Q: What is the starting design, and how does it sit on its target?

A: It is an 86-residue minibinder against a pyridoxamine 5'-phosphate oxidase-related, FMN-binding protein from Rubrobacter. All structures and rankings here are computed predictions, not measurements.

Target: MRASAQGLVDLTRSTIEGTRYCFLATVGEAGAPHLRIMQPFAAEEDLTIRFGTSRGSREVRDIRENPGVVLGFLDPVEMAYAALYGPASLEEDARSRGRYWRDEWAEIWPEGPESGDYVLVRFVPERIELMNLTREIAPEPYGLRPAVLVRTEDGSWELTEG

Starting binder: SKRKKKMLAFMLQIAQAMQDAAKDEYKYKKDLGDDSQEGKFQAAKQALMDFEEIAAEAMKNDDADEKELFEKFNNLEDAAVKVDGF

Here is the predicted structure of the unmutated complex.
Amino acid sequence: MRASAQGLVDLTRSTIEGTRYCFLATVGEAGAPHLRIMQPFAAEEDLTIRFGTSRGSREVRDIRENPGVVLGFLDPVEMAYAALYGPASLEEDARSRGRYWRDEWAEIWPEGPESGDYVLVRFVPERIELMNLTREIAPEPYGLRPAVLVRTEDGSWELTEG
Amino acid sequence: SKRKKKMLAFMLQIAQAMQDAAKDEYKYKKDLGDDSQEGKFQAAKQALMDFEEIAAEAMKNDDADEKELFEKFNNLEDAAVKVDGF
């Protein structure tokens, strides 16, 4: 039986929630890809994801020039991944920074969430690719092909070929 | 078991990818004259070696302690993210 779009969205959320960190891929100068580990906050109902970083970081520089990014969530227990594609933007307002703060970050920013160096990245997914070998999502015999979701204009998700 | 060996192979690939990403961030900062991440990068390297040791044992021995395996994996995740500044 084919998985439904809503069922795949639910599985994507489970993969995100089942991991502690994600990979963030950004595009640098001359199209050079850059990759690092980020600690995201819980995904919103619409799968918007935020994470904090330093204003001077390479990912902030990259995002300012090229907002298209990928977040990769990998779950070794389920033998699963979810790759989320979409634009990222910076949130620098005091309300957002205060709302999305981790107390342990006082070791980095003793001034707290109002530090001039602390900035949020807001990521809005438009496309999801996922596999889950444990739940037989995309179980191809020759070279695993992910299930693909694309966000529609009304904010819902549709299963597609890509 | 086959499933356990597949999981371990996946964990080792993730672990290597995390270390490669941390190394790239470390090198970028060092090339800009920022040497402050040296201790954090060495801690990430040690965490990877610790994980690789227990993963290698788990590949050979179905009795390996899965709690310790995931504890070492989590330690690597924690160390790798600190090289990026967290």

Binder helix 1 runs from the target's hydrophobic L74, P76 and M79, past F23, to charged R36 and R58. Helix 3 lies against target R20 and Y21, and the binder's terminal F86 reaches target W105, I108 and W109.

Q: What do F10M, E25A and D78E do together? Binder F10 touches target L74, D75, P76 and M79. E25 pairs with target R36 and R58, and D78 bonds to R20 and Y21.

A: The variant ranks far lower, with no reliable placement on the target. Losing E25's salt bridges may matter, but the substitutions cannot be separated here.

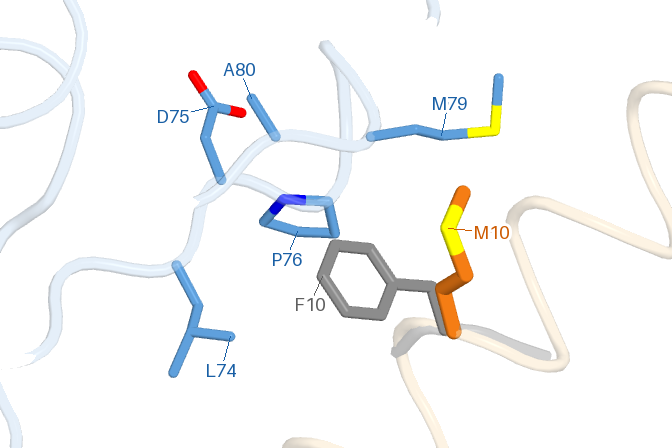
F10M overlaid on the earlier pose near L74, P76 and M79, with the old side chain gray, the new orange and target residues blue. Only one of the repeated predictions is pictured each time, with dashes for its possible hydrogen bonds; only those that persist from model to model count as bonds in the text.

Q: Binder L32 has no consistent target contact. What about L32E?

A: The ranking is unchanged. Glutamate forms a salt bridge with target R61, perhaps too exposed to water to add much.

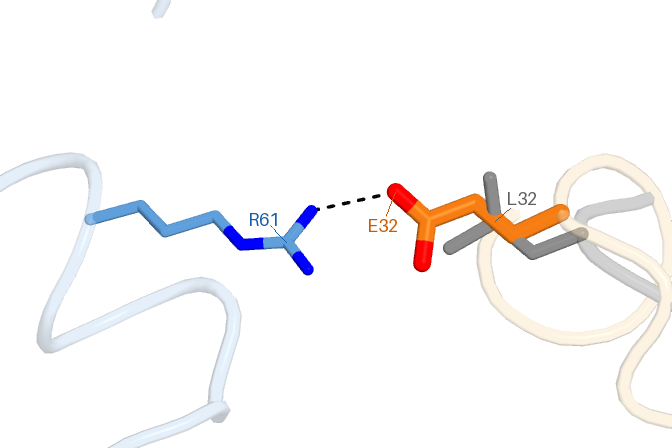
L32E beside target R61.

Q: And F86Y? Binder F86 rests against target G52, T53, W105, I108 and W109.

A: It ranks about level. Tyrosine keeps no stable contact, so the terminal ring's grip may be dispensable.

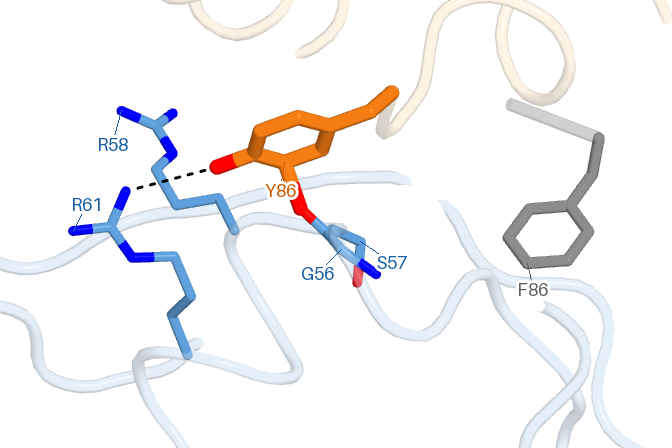
F86Y, with the old binder overlaid on the new pose, near target G56, S57, R58 and R61.

Q: How do D24Y, E25A and E77M fare? These binder acids pair with target arginines: D24 with R58, E25 with R36 and R58, and E77 with R20.

A: They rank far lower, and the binder's position becomes uncertain. Stripping negative charge from both helices probably suits this arginine-rich surface poorly.

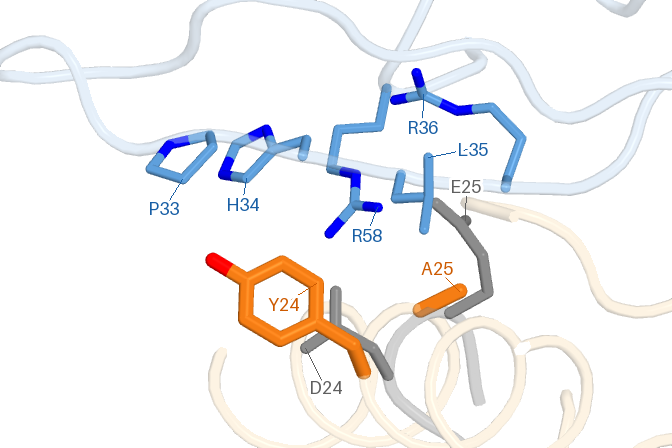
E25A and D24Y near target L35, R36 and R58.

Q: What about D24N, D84Y and F86E? Binder D24 pairs with target R58, D84 touches R36 near acidic E59, and F86 meets the tryptophan patch.

A: This combination ranks much lower. N24 only grazes R58, and E86 retains just I108. Y84 touches R36 and hydrogen-bonds to the target's I37 backbone, apparently too little to offset the lost salt bridge and aromatic contacts.

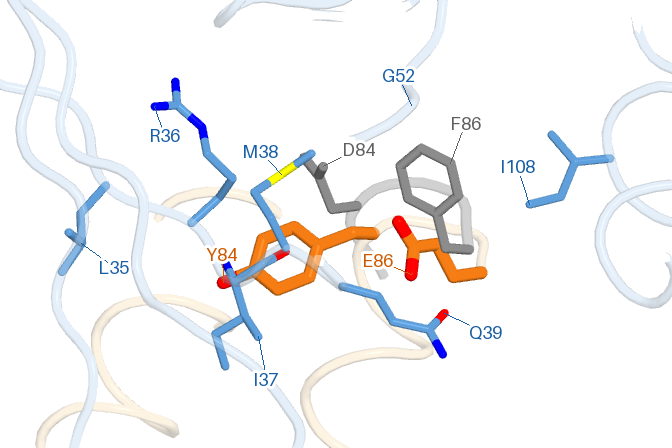
D84Y and F86E near target R36, I37 and I108.

Q: What does F10M do alone, where the ring touches target L74, D75, P76 and M79?

A: It ranks higher and becomes the current lead. Methionine keeps L74, P76 and M79, and its flexible chain may fit this hydrophobic patch more comfortably. The earlier triple's drop therefore probably involves E25A, D78E or both.

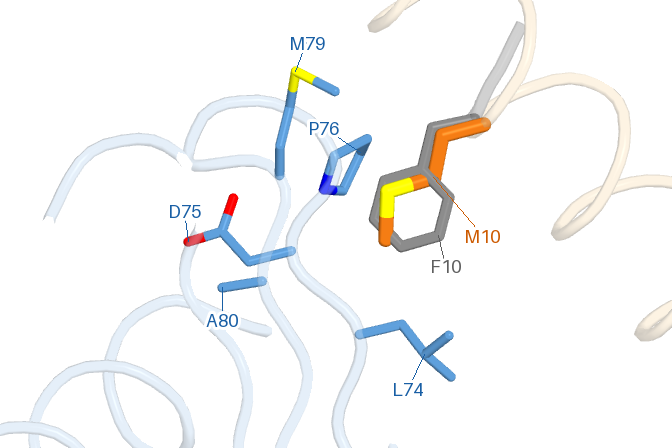
F10M among target L74, D75, P76 and M79.

Q: Binder E77 pairs with target R20 and touches Y21. How does E77L compare?

A: It ranks far lower than the current lead. Leucine keeps Y21 but loses the salt bridge, and binder N74's hydrogen bonds to R20 also disappear. The acid seems to support a polar network around that arginine.

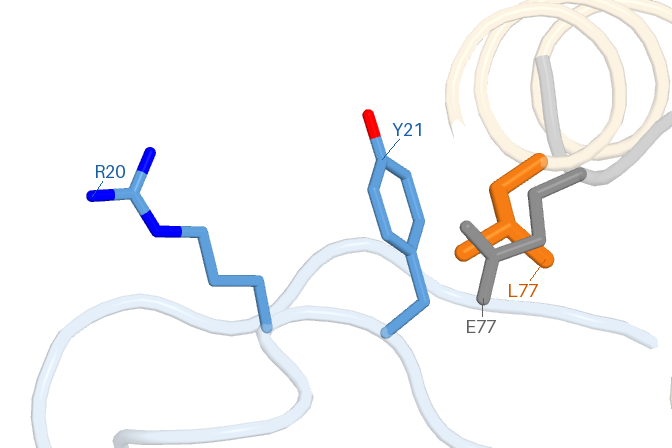
E77L beside target R20 and Y21.

Q: And K6M, where the binder's lysine lies against target M79?

A: The ranking holds steady. Methionine also touches M79, probably doing what lysine's hydrocarbon stem already does.

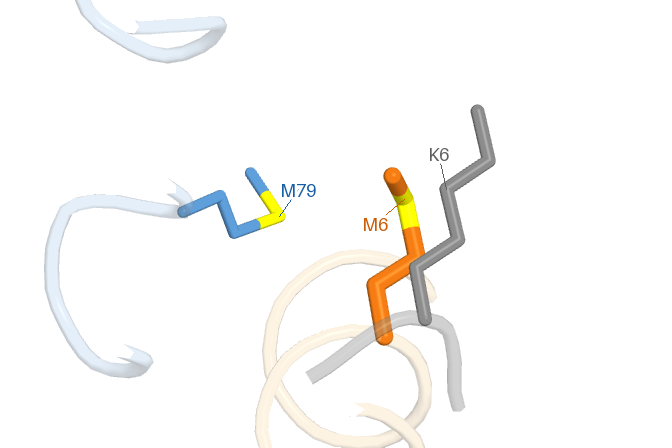
K6M beside target M79.

Q: What comes of M10F, A17L and D84T? Binder M10 sits in the P76 patch, A17 touches target F23, and D84 touches R36.

A: Together they rank alongside the current lead. F10 gains target D75 and A80 but loses L74, L17 adds L35, and T84 hydrogen-bonds to the I37 backbone. The latter two substitutions may offset the ring's return.

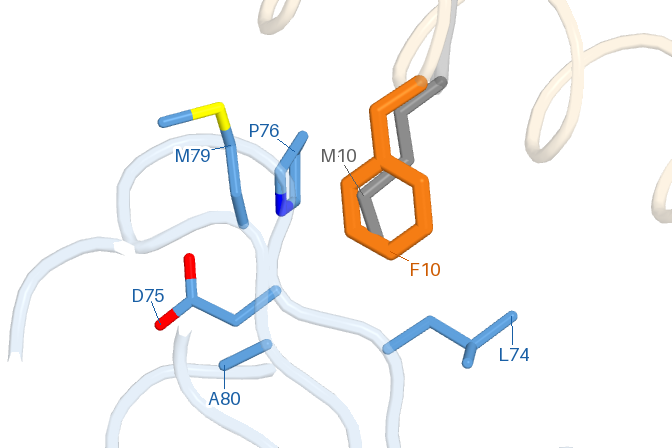
M10F near target L74, P76, M79 and A80.

Q: How about N74D, D78Q and V81M? Binder N74 and D78 bond to target R20, D78 also to Y21, and V81 touches Y21 and I37.

A: There is no clear change in rank. Binder positions 77 and 78 lose their salt bridges to R20, but D74 forms one, and M81 extends to target M38 and Q39. Gains and losses plausibly cancel.

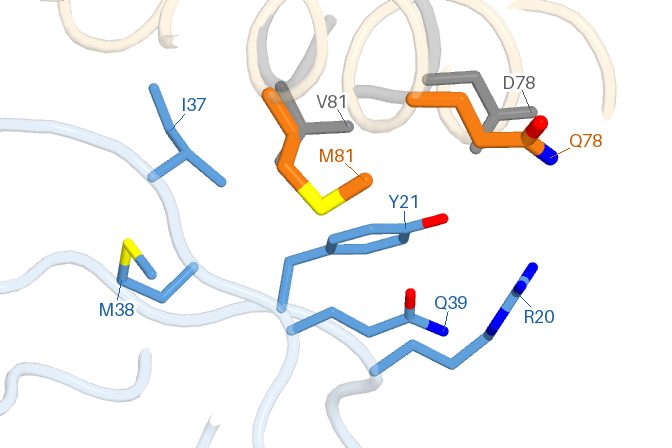
V81M and D78Q near target R20, Y21, M38 and Q39.

Q: What about R3Q, V81F and D84N? Binder R3 hydrogen-bonds to target T134 and the V77 backbone, V81 touches Y21 and I37, and D84 lies near like-charged E59.

A: The variant ranks higher, and all three carry forward in the current lead. Q3 only brushes T134. F81 spans target Y21, I37, M38 and Q39, while N84 hydrogen-bonds to E59. Fuller packing and relief of repulsion could both help, though neither is isolated.

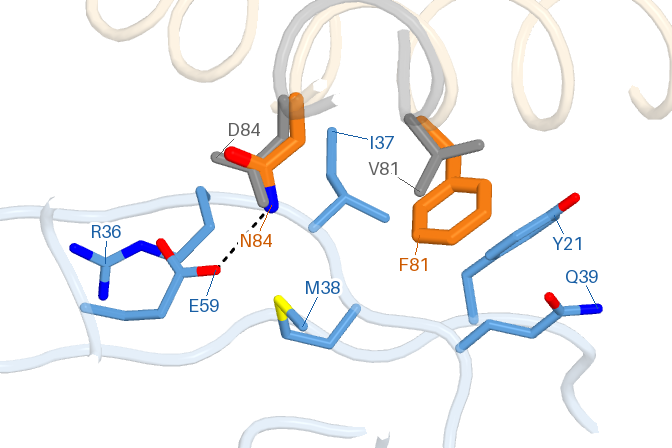
V81F and D84N near target Y21, I37, M38, Q39 and E59.

Q: And K6E, E25Q and F70L? Binder K6 touches target M79, E25 pairs with R36 and R58 near E59, and F70 touches V77.

A: They rank about the same. E6 and L70 largely lose contact, while Q25 touches R36 and hydrogen-bonds to R58 and E59. A polar amide may stand in for the acid, trading salt bridges for less repulsion.

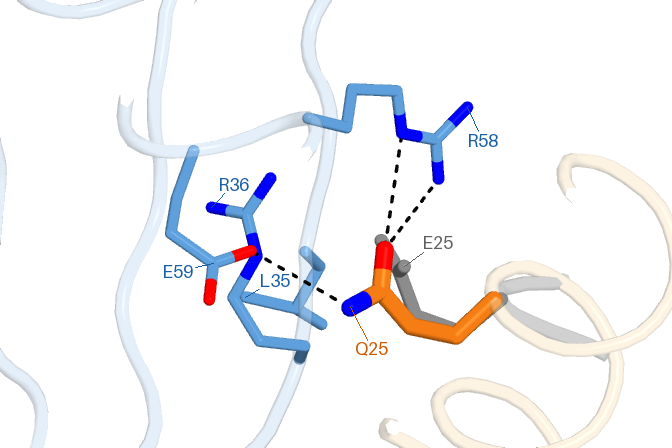
E25Q near target R36, R58 and E59.

Q: Binder N74 hydrogen-bonds to target R20, including a backbone bond. What does N74P do?

A: It ranks far lower, without a dependable docking position. Proline lacks both the side-chain amide and the backbone NH, and probably distorts helix 3.

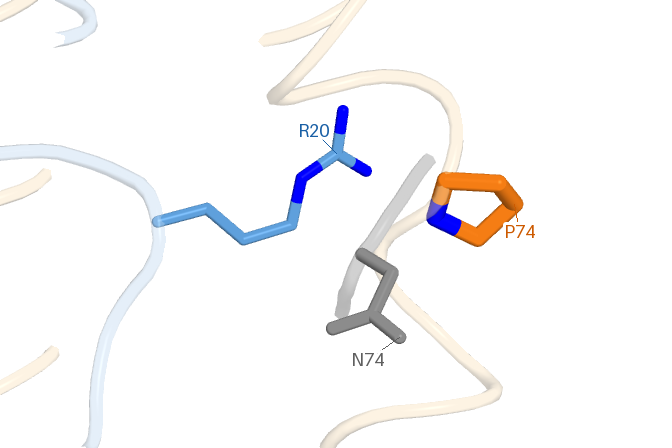
N74P beside target R20.

Q: How do K6I, A21G and N84R fare? Binder K6 touches target M79, A21 touches L35, and N84 bonds to E59.

A: Much lower in rank. I6 keeps M79, G21 nearly loses L35, and R84 bonds to target T53 and pairs with E59. Glycine may loosen the helix, or arginine may sit poorly beside target R36, but the contacts do not settle it.

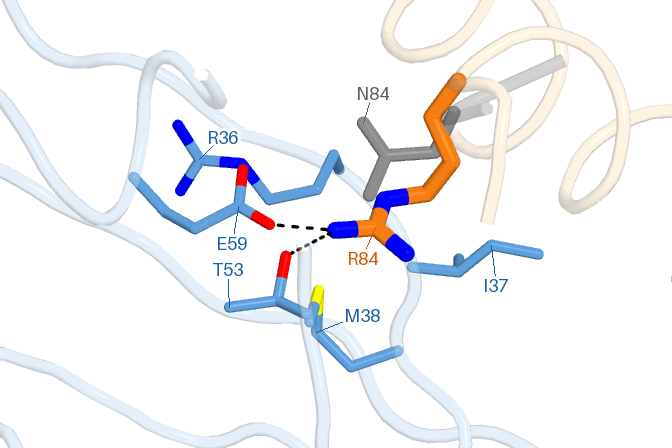
N84R near target R36, M38, T53 and E59.

Q: What about Y28D, where the binder's tyrosine leans on target R58?

A: The variant ranks level. Aspartate forms salt bridges with R58 and R61, perhaps merely compensating for the lost ring.

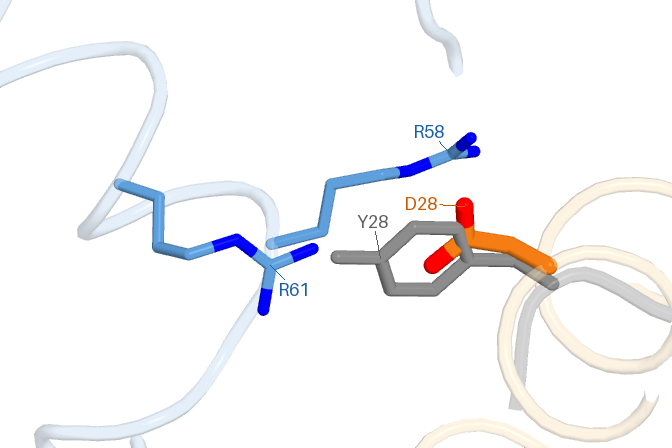
Y28D beside target R58 and R61.

Q: And G85A? The binder's glycine just skims target I108.

A: Its rank is essentially unchanged. Alanine touches I108, while binder F86 gains target E107 and loses T53 and W109, suggesting a tail that shifts easily.

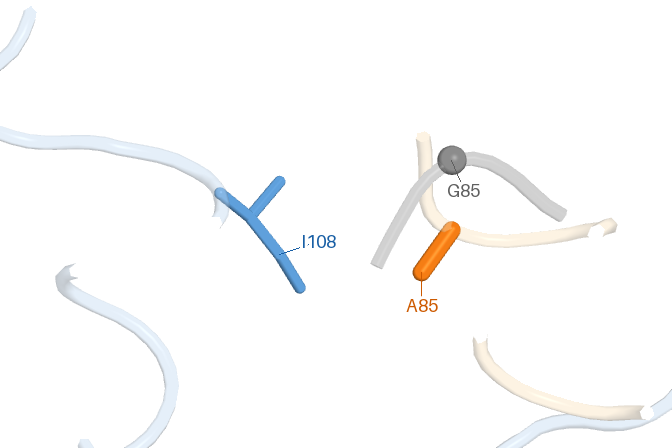
G85A beside target I108.

Q: Which design ranks highest overall?

A: The one carrying R3Q, F10M, V81F and D84N. It ranks far higher than the start, with a confidently predicted interface.

Final binder: SKQKKKMLAMMLQIAQAMQDAAKDEYKYKKDLGDDSQEGKFQAAKQALMDFEEIAAEAMKNDDADEKELFEKFNNLEDAAFKVNGF

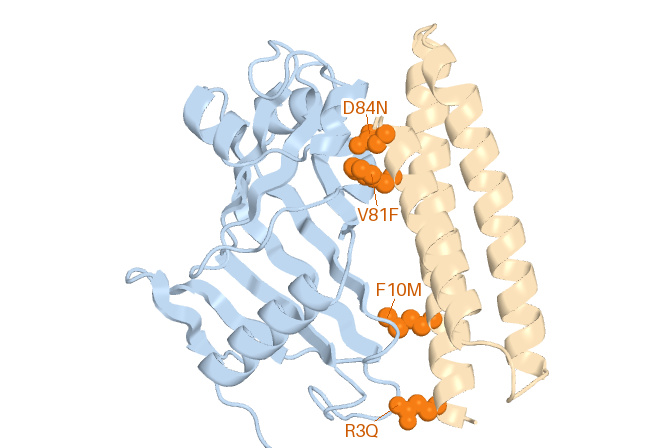
The final complex, with the target pale blue, the binder pale orange and side chains changed from the start as orange spheres.

Q: What does this target want from a binder?

A: The predictions favor a hydrophobic face on helix 1. Binder M7, M10, M11 and I14 cover the target's P76 patch, with methionine preferred at 10, while A17, M18 and A21 meet F23, L35 and I37. On helix 3, they favor aromatic F81 together with neutral, polar N84, a pairing seen only alongside Q3.

They also favor acidic or polar partners for the target's arginines: binder N74, E77 and D78 around R20, and D24 and E25 near R36 and R58. Avoid leucine at 77 and proline at 74. Be wary of alanine at 25, losing the acid at 24, glycine at 21 and arginine at 84, although these appear only in combinations. Extra salt bridges from positions 28 and 32 bring no predicted gain.